Target: DWNN domain-containing protein from Percomorphaceae, possibly a single domain of it: MAHIHYKFASKRSPDTVIFDGPHITLQELKRLIMEREKLRSGDCDLQITNSQTKEEFTDGEGLIAKGSSVIVRRIPVVGARSSSNSKIRNMYVFSRSSHM

Starting nanobody, numbered sequentially along the chain: QVQLQESGGGLVQAGGSLRLSCAASERLNSRWIQGWFRQGPGKEREFAAAIMLSDDSTYYADSVKGRFTISRDNDKNTVYLQMNSLKPDDTAVYYCAATKPTKAIIVTSSKTSDYWGQGTQVTVSS

Backbone model:
């Protein structure tokens, strides 16, 4: 099983994502973290940065290698103008914001 | 179909120790993750500890780090939680849990556990 360690910059404790294969997509990593933290993509997005290289991951289909450690920050959602309880609408906003 | 049975709970004074056991109905191979969650009075169930059967890597909640130790005996299909320096805030029903992940998961999430024991009560008095 492969591992990625992530930590919110605002928190002391890291957590661990477990998966099969050599990497996971940025989009999937964000989805898992949002679900775990009970965050809605219509309300915020996540900035994810490699903790060693300081490189920000911005491509939702981009790959994050196993063994990476990342820092996670909550950021505002670009274009969030109304509250929405539709997951489809939230997914569109989330996907757009991941390029920032 | 995996069945999990906890034992070792009880009443203990603050500063004391207990060891919980979780027996599995069958041998769990290296693809499995086993762990412990707990639910205190009026609280949501929260992560306490986990062990990866692939390499014995262990994970702990901040609230128990340094006091609790998770371990296993593969020959007995049993996972243990050694709880030292117990505090009244450790009072909870402790649940053994197990999962064999088929997709990406977060170790501390209760949503990813497929199998649960019935729970064992731990009460820490001051």
């Amino acid at each position: 099983m492969a591992h990625i360690h992530y930590k919110f910059a605002s928190k002391r404790s890291p957590d661990t994502v477990i998966f099969d294969g050599p990497h996971i997509t940025l989009q999937e990593l964000k989805r898992l973290i949002m679900e775990r933290e009970k965050l809605r993509s219509g309300d915020c997005d996540l900035q994810i940065t490699n903790s060693q290289t300081k490189e920000e991951f911005t491509d939702g289909e981009g790959l994050i290698a196993k063994g990476s450690s990342v820092i996670v920050r909550r950021i505002p959602v670009v274009g969030a103008r109304s509250s929405s309880n539709s997951k489809i609408r939230n997914m569109y906003v989330f996907s757009r914001s991941s390029h920032m | 179909q995996v069945q999990l049975q906890e034992s070792g709970g009880g009443l203990v004074q603050a500063g004391g120790s207990l060891r919980l056991s979780c027996a599995a109905s069958e041998r769990l191979n290296s693809r499995w993750i086993q762990g412990w969650f707990r639910q205190g009075p009026g609280k949501e169930r929260e992560f306490a500890a986990a062990i990866m059967l692939s390499d014995d890597s262990t994970y702990y909640a901040d609230s128990v780090k340094g006091r609790f130790t998770i371990s296993r005996d593969n020959d007995k299909n049993t996972v243990y939680l050694q709880m030292n320096s117990l505090k009244p805030d450790d009072t909870a029903v402790y649940y053994c849990a197990a999962t064999k992940p088929t997709k990406a998961i977060i170790v501390t999430s209760s949503k990813t556990s497929d199998y649960w024991g019935q729970g064992t009560q731990v009460t820490v008095s001051s």

All structures and binding outcomes here are computed predictions, not assay results.

## Variant 1: V107Y, S109Q

In the binder's CDR3, V107 made a backbone-to-backbone hydrogen bond with target T16 and packed against T16 and I18, while S109 grazed target R36. Together, V107Y and S109Q severely compromised predicted affinity. No reliable binding pose emerged, and the starting design remained the lead. Tyrosine may have been too bulky beside the paired backbones, though neither change was tested alone.

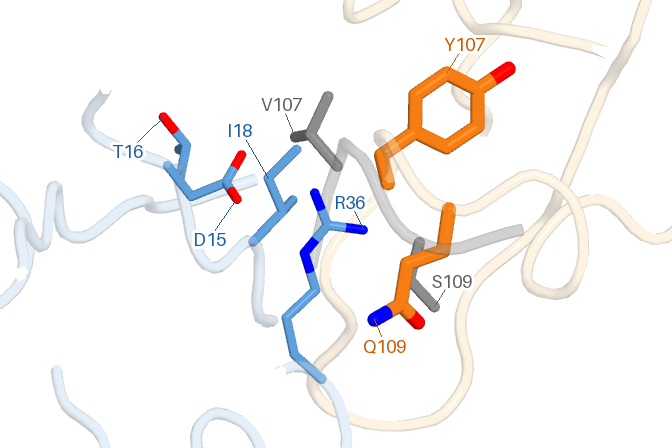
V107Y and S109Q near target D15, T16, I18 and R36, with old side chains gray, new ones orange and target residues blue. Throughout, dashed lines are the polar contacts of just the one model drawn; the description keeps to bonds found in a majority of the models.

## Variant 2: A104P

CDR3 residue A104 lightly brushed target V17, I18, F19, I24, E28 and L32. Relative to the current lead, A104P made the nanobody a better predicted binder, and it was carried forward. Proline packed against target F19 and I24. Its ring probably filled this hydrophobic patch better while stiffening the loop.

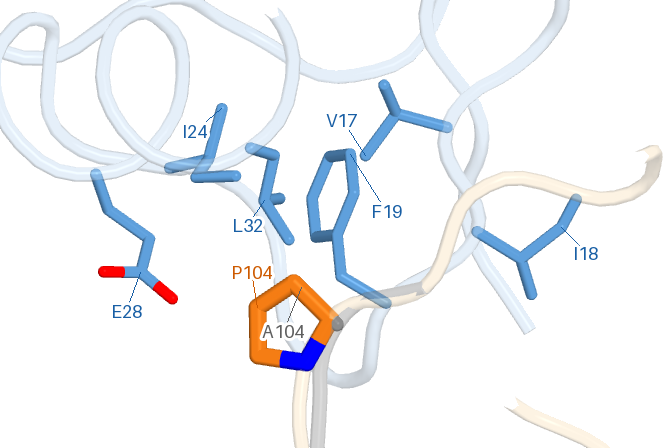
A104P among target V17, I18, F19, I24, E28 and L32.

## Variant 3: T108S

T108 in CDR3 hydrogen-bonded to target D15 and R36 and packed against D15. With T108S, predicted binding went down sharply, and the complex could not be modelled with confidence. Serine keeps the hydroxyl, so threonine's methyl group probably mattered, through packing or by orienting that hydroxyl.

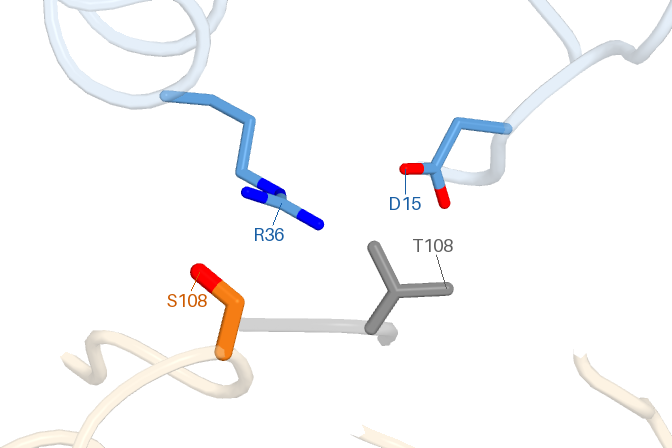
T108S with target D15 and R36, overlaid on the lead's pose.

## Variant 4: P101E, V107R

These changes put charges into CDR3 at P101, which rested on target M1, and V107, which lay against target T16 and I18. The variant's predicted affinity was far lower than the current lead's. Its placement was uncertain, but either charge may have been ill suited to these largely nonpolar contacts.

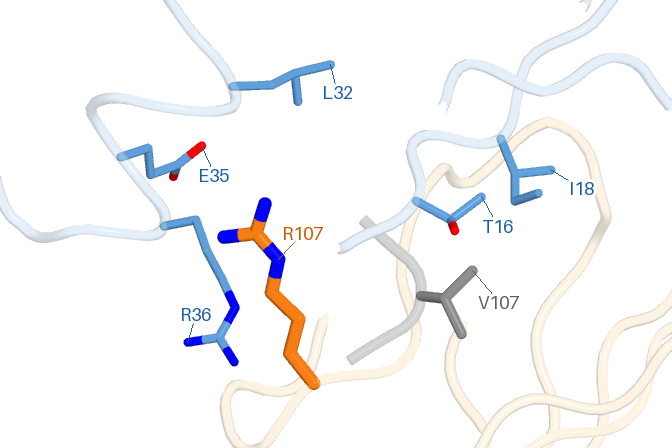
V107R with target T16, I18, L32, E35 and R36, overlaid on the lead's pose.

## Variant 5: P101Y, S109T

Binder P101 packed against target M1, and S109 just reached target R36. Combining P101Y with S109T badly compromised predicted affinity and left no dependable pose. An aromatic ring at 101 or branching at 109 could have disturbed CDR3, but the variant did not distinguish between them.

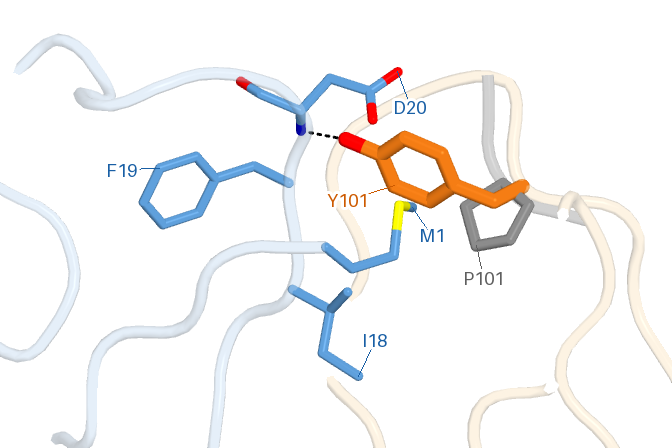
P101Y near target M1, I18, F19 and D20.

## Variant 6: Y59G, I105P

Y59 in CDR2 packed against target T16, and the backbone of I105 in CDR3 hydrogen-bonded to that of target I18. Y59G with I105P made the nanobody a far poorer predicted binder, with no well-defined complex. Glycine removes the packing ring and proline lacks a backbone NH for pairing, so either could have been responsible.

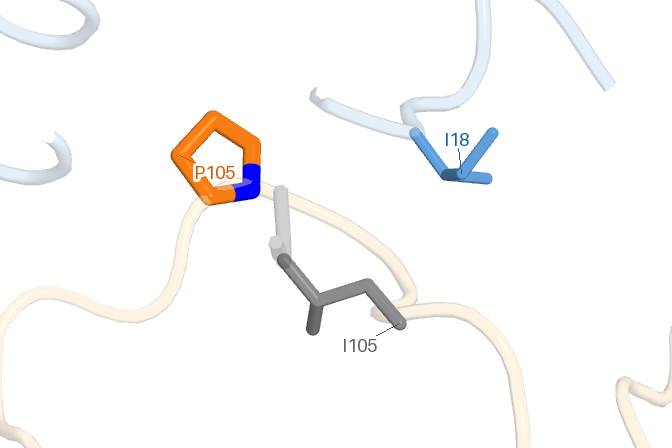
I105P with target I18, overlaid on the lead's pose.

## Variant 7: P104M, T108L

Binder P104 sat against target F19 and I24, while T108 hydrogen-bonded to target D15 and R36. With P104M and T108L, predicted binding fell steeply, and no convincing pose was found. Leucine cannot make threonine's side-chain hydrogen bonds, and flexible methionine may also have loosened the loop.

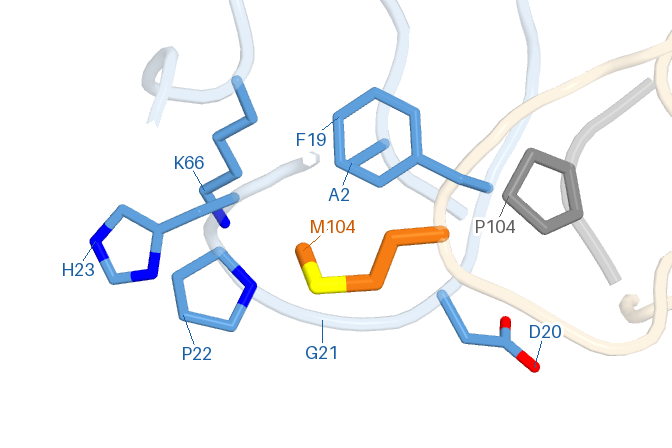
P104M near target F19, D20, G21, P22 and H23, overlaid on the lead's pose.

## Variant 8: P101N, I106Y

In CDR3, P101 contacted target M1, and I106 packed against target Y6, L32 and R36. The variant carrying P101N and I106Y had much lower predicted affinity than the current lead and could not be placed reliably. Tyrosine may have overfilled isoleucine's site, although polar asparagine at 101 could also have contributed.

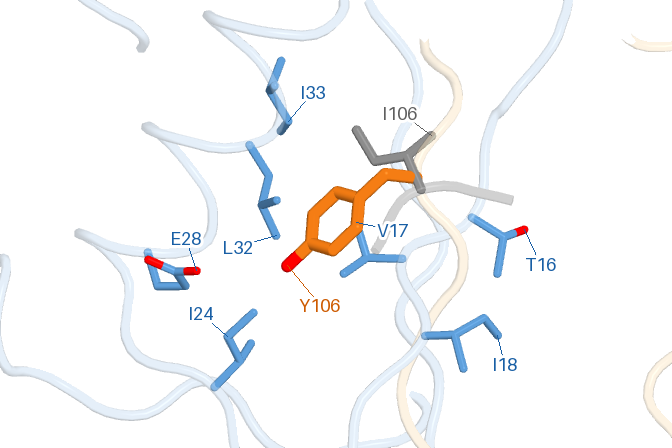
I106Y near target V17, I24, E28, L32 and I33, overlaid on the lead's pose.

## Variant 9: I106S

This change put a small polar residue where binder I106 met target Y6, L32 and R36. The I106S mutation greatly compromised predicted affinity, leaving the binding mode unresolved. As a lone change, it suggested that the interface depended on hydrophobic bulk here, against the target's strand and helix.

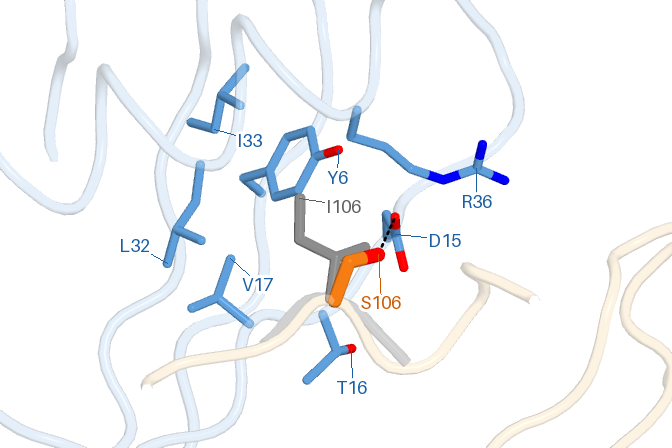
I106S among target Y6, D15, V17, L32, I33 and R36.

## Variant 10: P104V, T108N

Binder P104 packed against target F19 and I24, and T108 engaged target D15 and R36. P104V with T108N made the nanobody a much poorer predicted binder, without a trustworthy pose. Asparagine can hydrogen-bond but may have lacked the geometry of threonine, while valine gave up proline's backbone restraint. Their effects could not be separated.

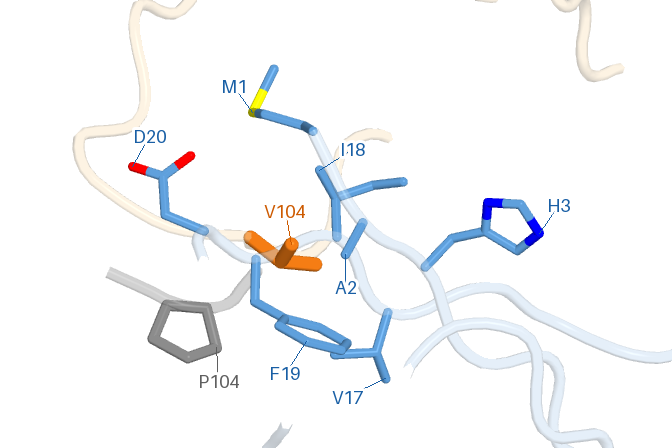
P104V near target M1, V17, I18, F19 and D20, overlaid on the lead's pose.

## Variant 11: M52L, S109D

M52 in CDR2 packed against target M1 and I18, while S109 in CDR3 only skimmed target R36. With M52L and S109D, predicted binding went up, and both changes entered the lead. L52 only brushed I18, whereas D109 packed against R36. A negative charge beside arginine was a plausible benefit, but no salt bridge was seen and neither change was isolated.

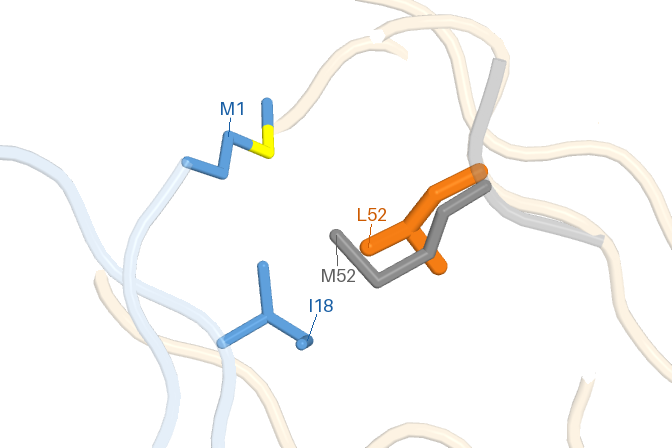
M52L beside target M1 and I18.

## Variant 12: L53G, P101L

L53 in CDR2 had no persistent target contact, and P101 in CDR3 now only grazed target M1. The variant with L53G and P101L had higher predicted affinity and became the current lead. L101 packed against target M1, I18 and F19. G53 made no lasting contact, but neighboring binder S54 gained packing on M1. Leucine probably covered this hydrophobic patch more fully, though glycine may also have helped by letting CDR2 adjust.

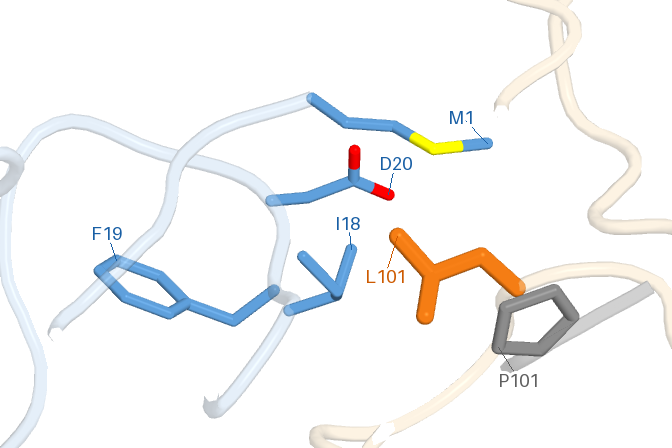
P101L near target M1, I18, F19 and D20.

## Variant 13: I33Q

Binder I33, in CDR1, packed against target M1 and I18. The I33Q mutation severely compromised predicted affinity, and no credible complex emerged. A polar amide was probably a poor replacement for isoleucine against these nonpolar side chains.

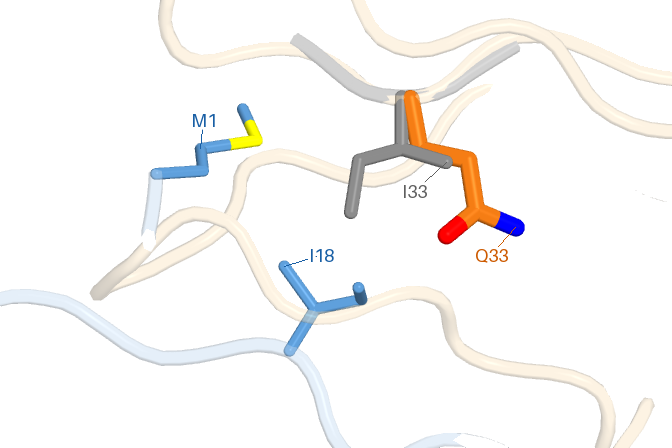
I33Q with target M1 and I18, overlaid on the lead's pose.

## Variant 14: S54I, P104Y

S54 in CDR2 rested on target M1, and P104 in CDR3 on target F19 and I24. Relative to the current lead, S54I with P104Y gave a far poorer predicted binder whose position remained uncertain. Both side chains grew, so crowding at either site was possible.

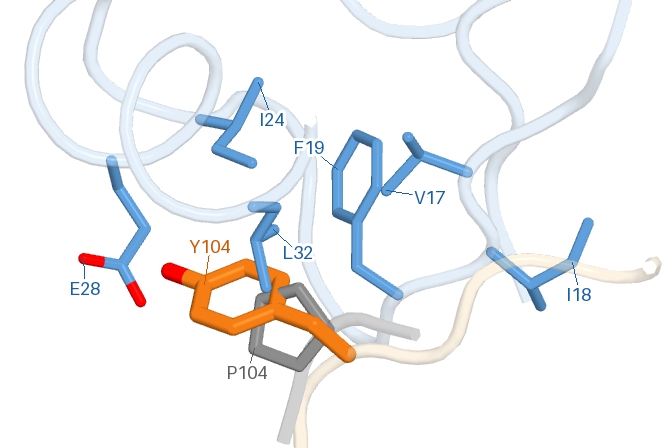
P104Y among target V17, I18, F19, I24, E28 and L32.

## Variant 15: L52P, I105V

In the current lead, L52 packed against target M1 and I18, and I105 paired with the backbone of I18. With L52P and I105V, predicted binding went down, and the pair was dropped. V105 kept the backbone hydrogen bond and binder V107 gained packing on I18, but P52 made only glancing contact with M1 and I18. Reduced packing or a distorted CDR2 was a likely cause, though a cost from valine could not be excluded.

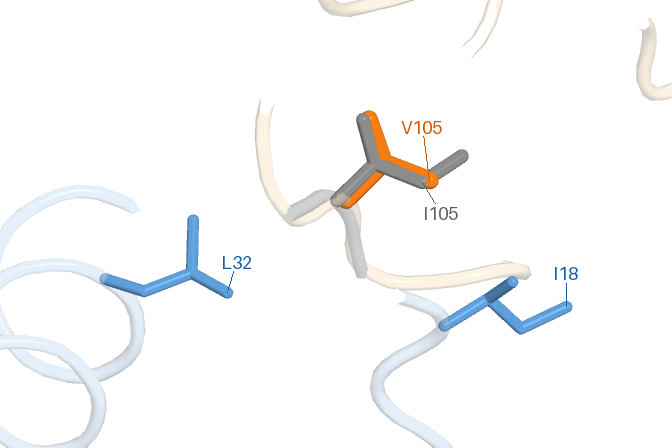
I105V near target I18 and L32.

## Variant 16: L52Y

This change put an aromatic ring where binder L52 met target M1 and I18. The variant's predicted affinity was far lower than the current lead's. Y52 packed against M1 but no longer I18, and binder I33 and S54 lost their packing on M1. Binder D55 gained a hydrogen bond to the M1 backbone, while binder K111 traded a like-charge neighbor, target K38, for target R36. The larger ring appeared to disrupt the cluster around M1.

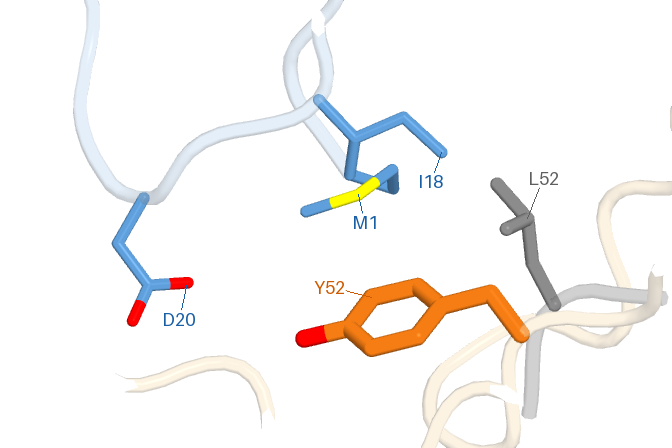
L52Y near target M1, I18 and D20.

## The final lead

Variant 12 was the best design overall, carrying M52L, L53G, P101L, A104P and S109D. Its predicted binding was far better than the starting design's, and its interface was modelled with confidence.

Final sequence: QVQLQESGGGLVQAGGSLRLSCAASERLNSRWIQGWFRQGPGKEREFAAAILGSDDSTYYADSVKGRFTISRDNDKNTVYLQMNSLKPDDTAVYYCAATKLTKPIIVTDSKTSDYWGQGTQVTVSS

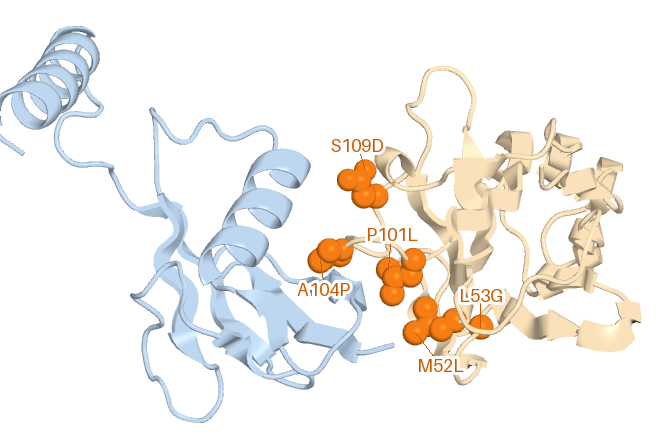
The final complex, with the target pale blue, the binder pale orange and side chains that differ from the start as orange spheres.

## What the target wants

The predictions favored a CDR3 running along the target's T16–I18 strand, with backbone hydrogen bonds from binder positions 105 and 107. Binder I106 supplied hydrophobic bulk against target Y6, L32 and R36, and T108 hydrogen-bonded to target D15 and R36. Serine at either position was very costly. Compact proline at 104 suited target F19 and I24.

Around target M1 and I18, the predictions favored medium-sized aliphatic side chains at binder positions 33, 52 and 101. Glutamine at 33 and tyrosine at 52 were each unfavorable alone. The final lead also had D109 against target R36, Y59 against target T16 and I18, a salt bridge from R31 to target D20, and a hydrogen bond from framework D62 to target S13. Binder K111 remained near the like charge of target K38.

On weaker evidence from paired changes, the predictions argued against proline at 52 or 105, glycine at 59, charged, polar or aromatic residues at 101, and larger side chains at 104 and 106–108.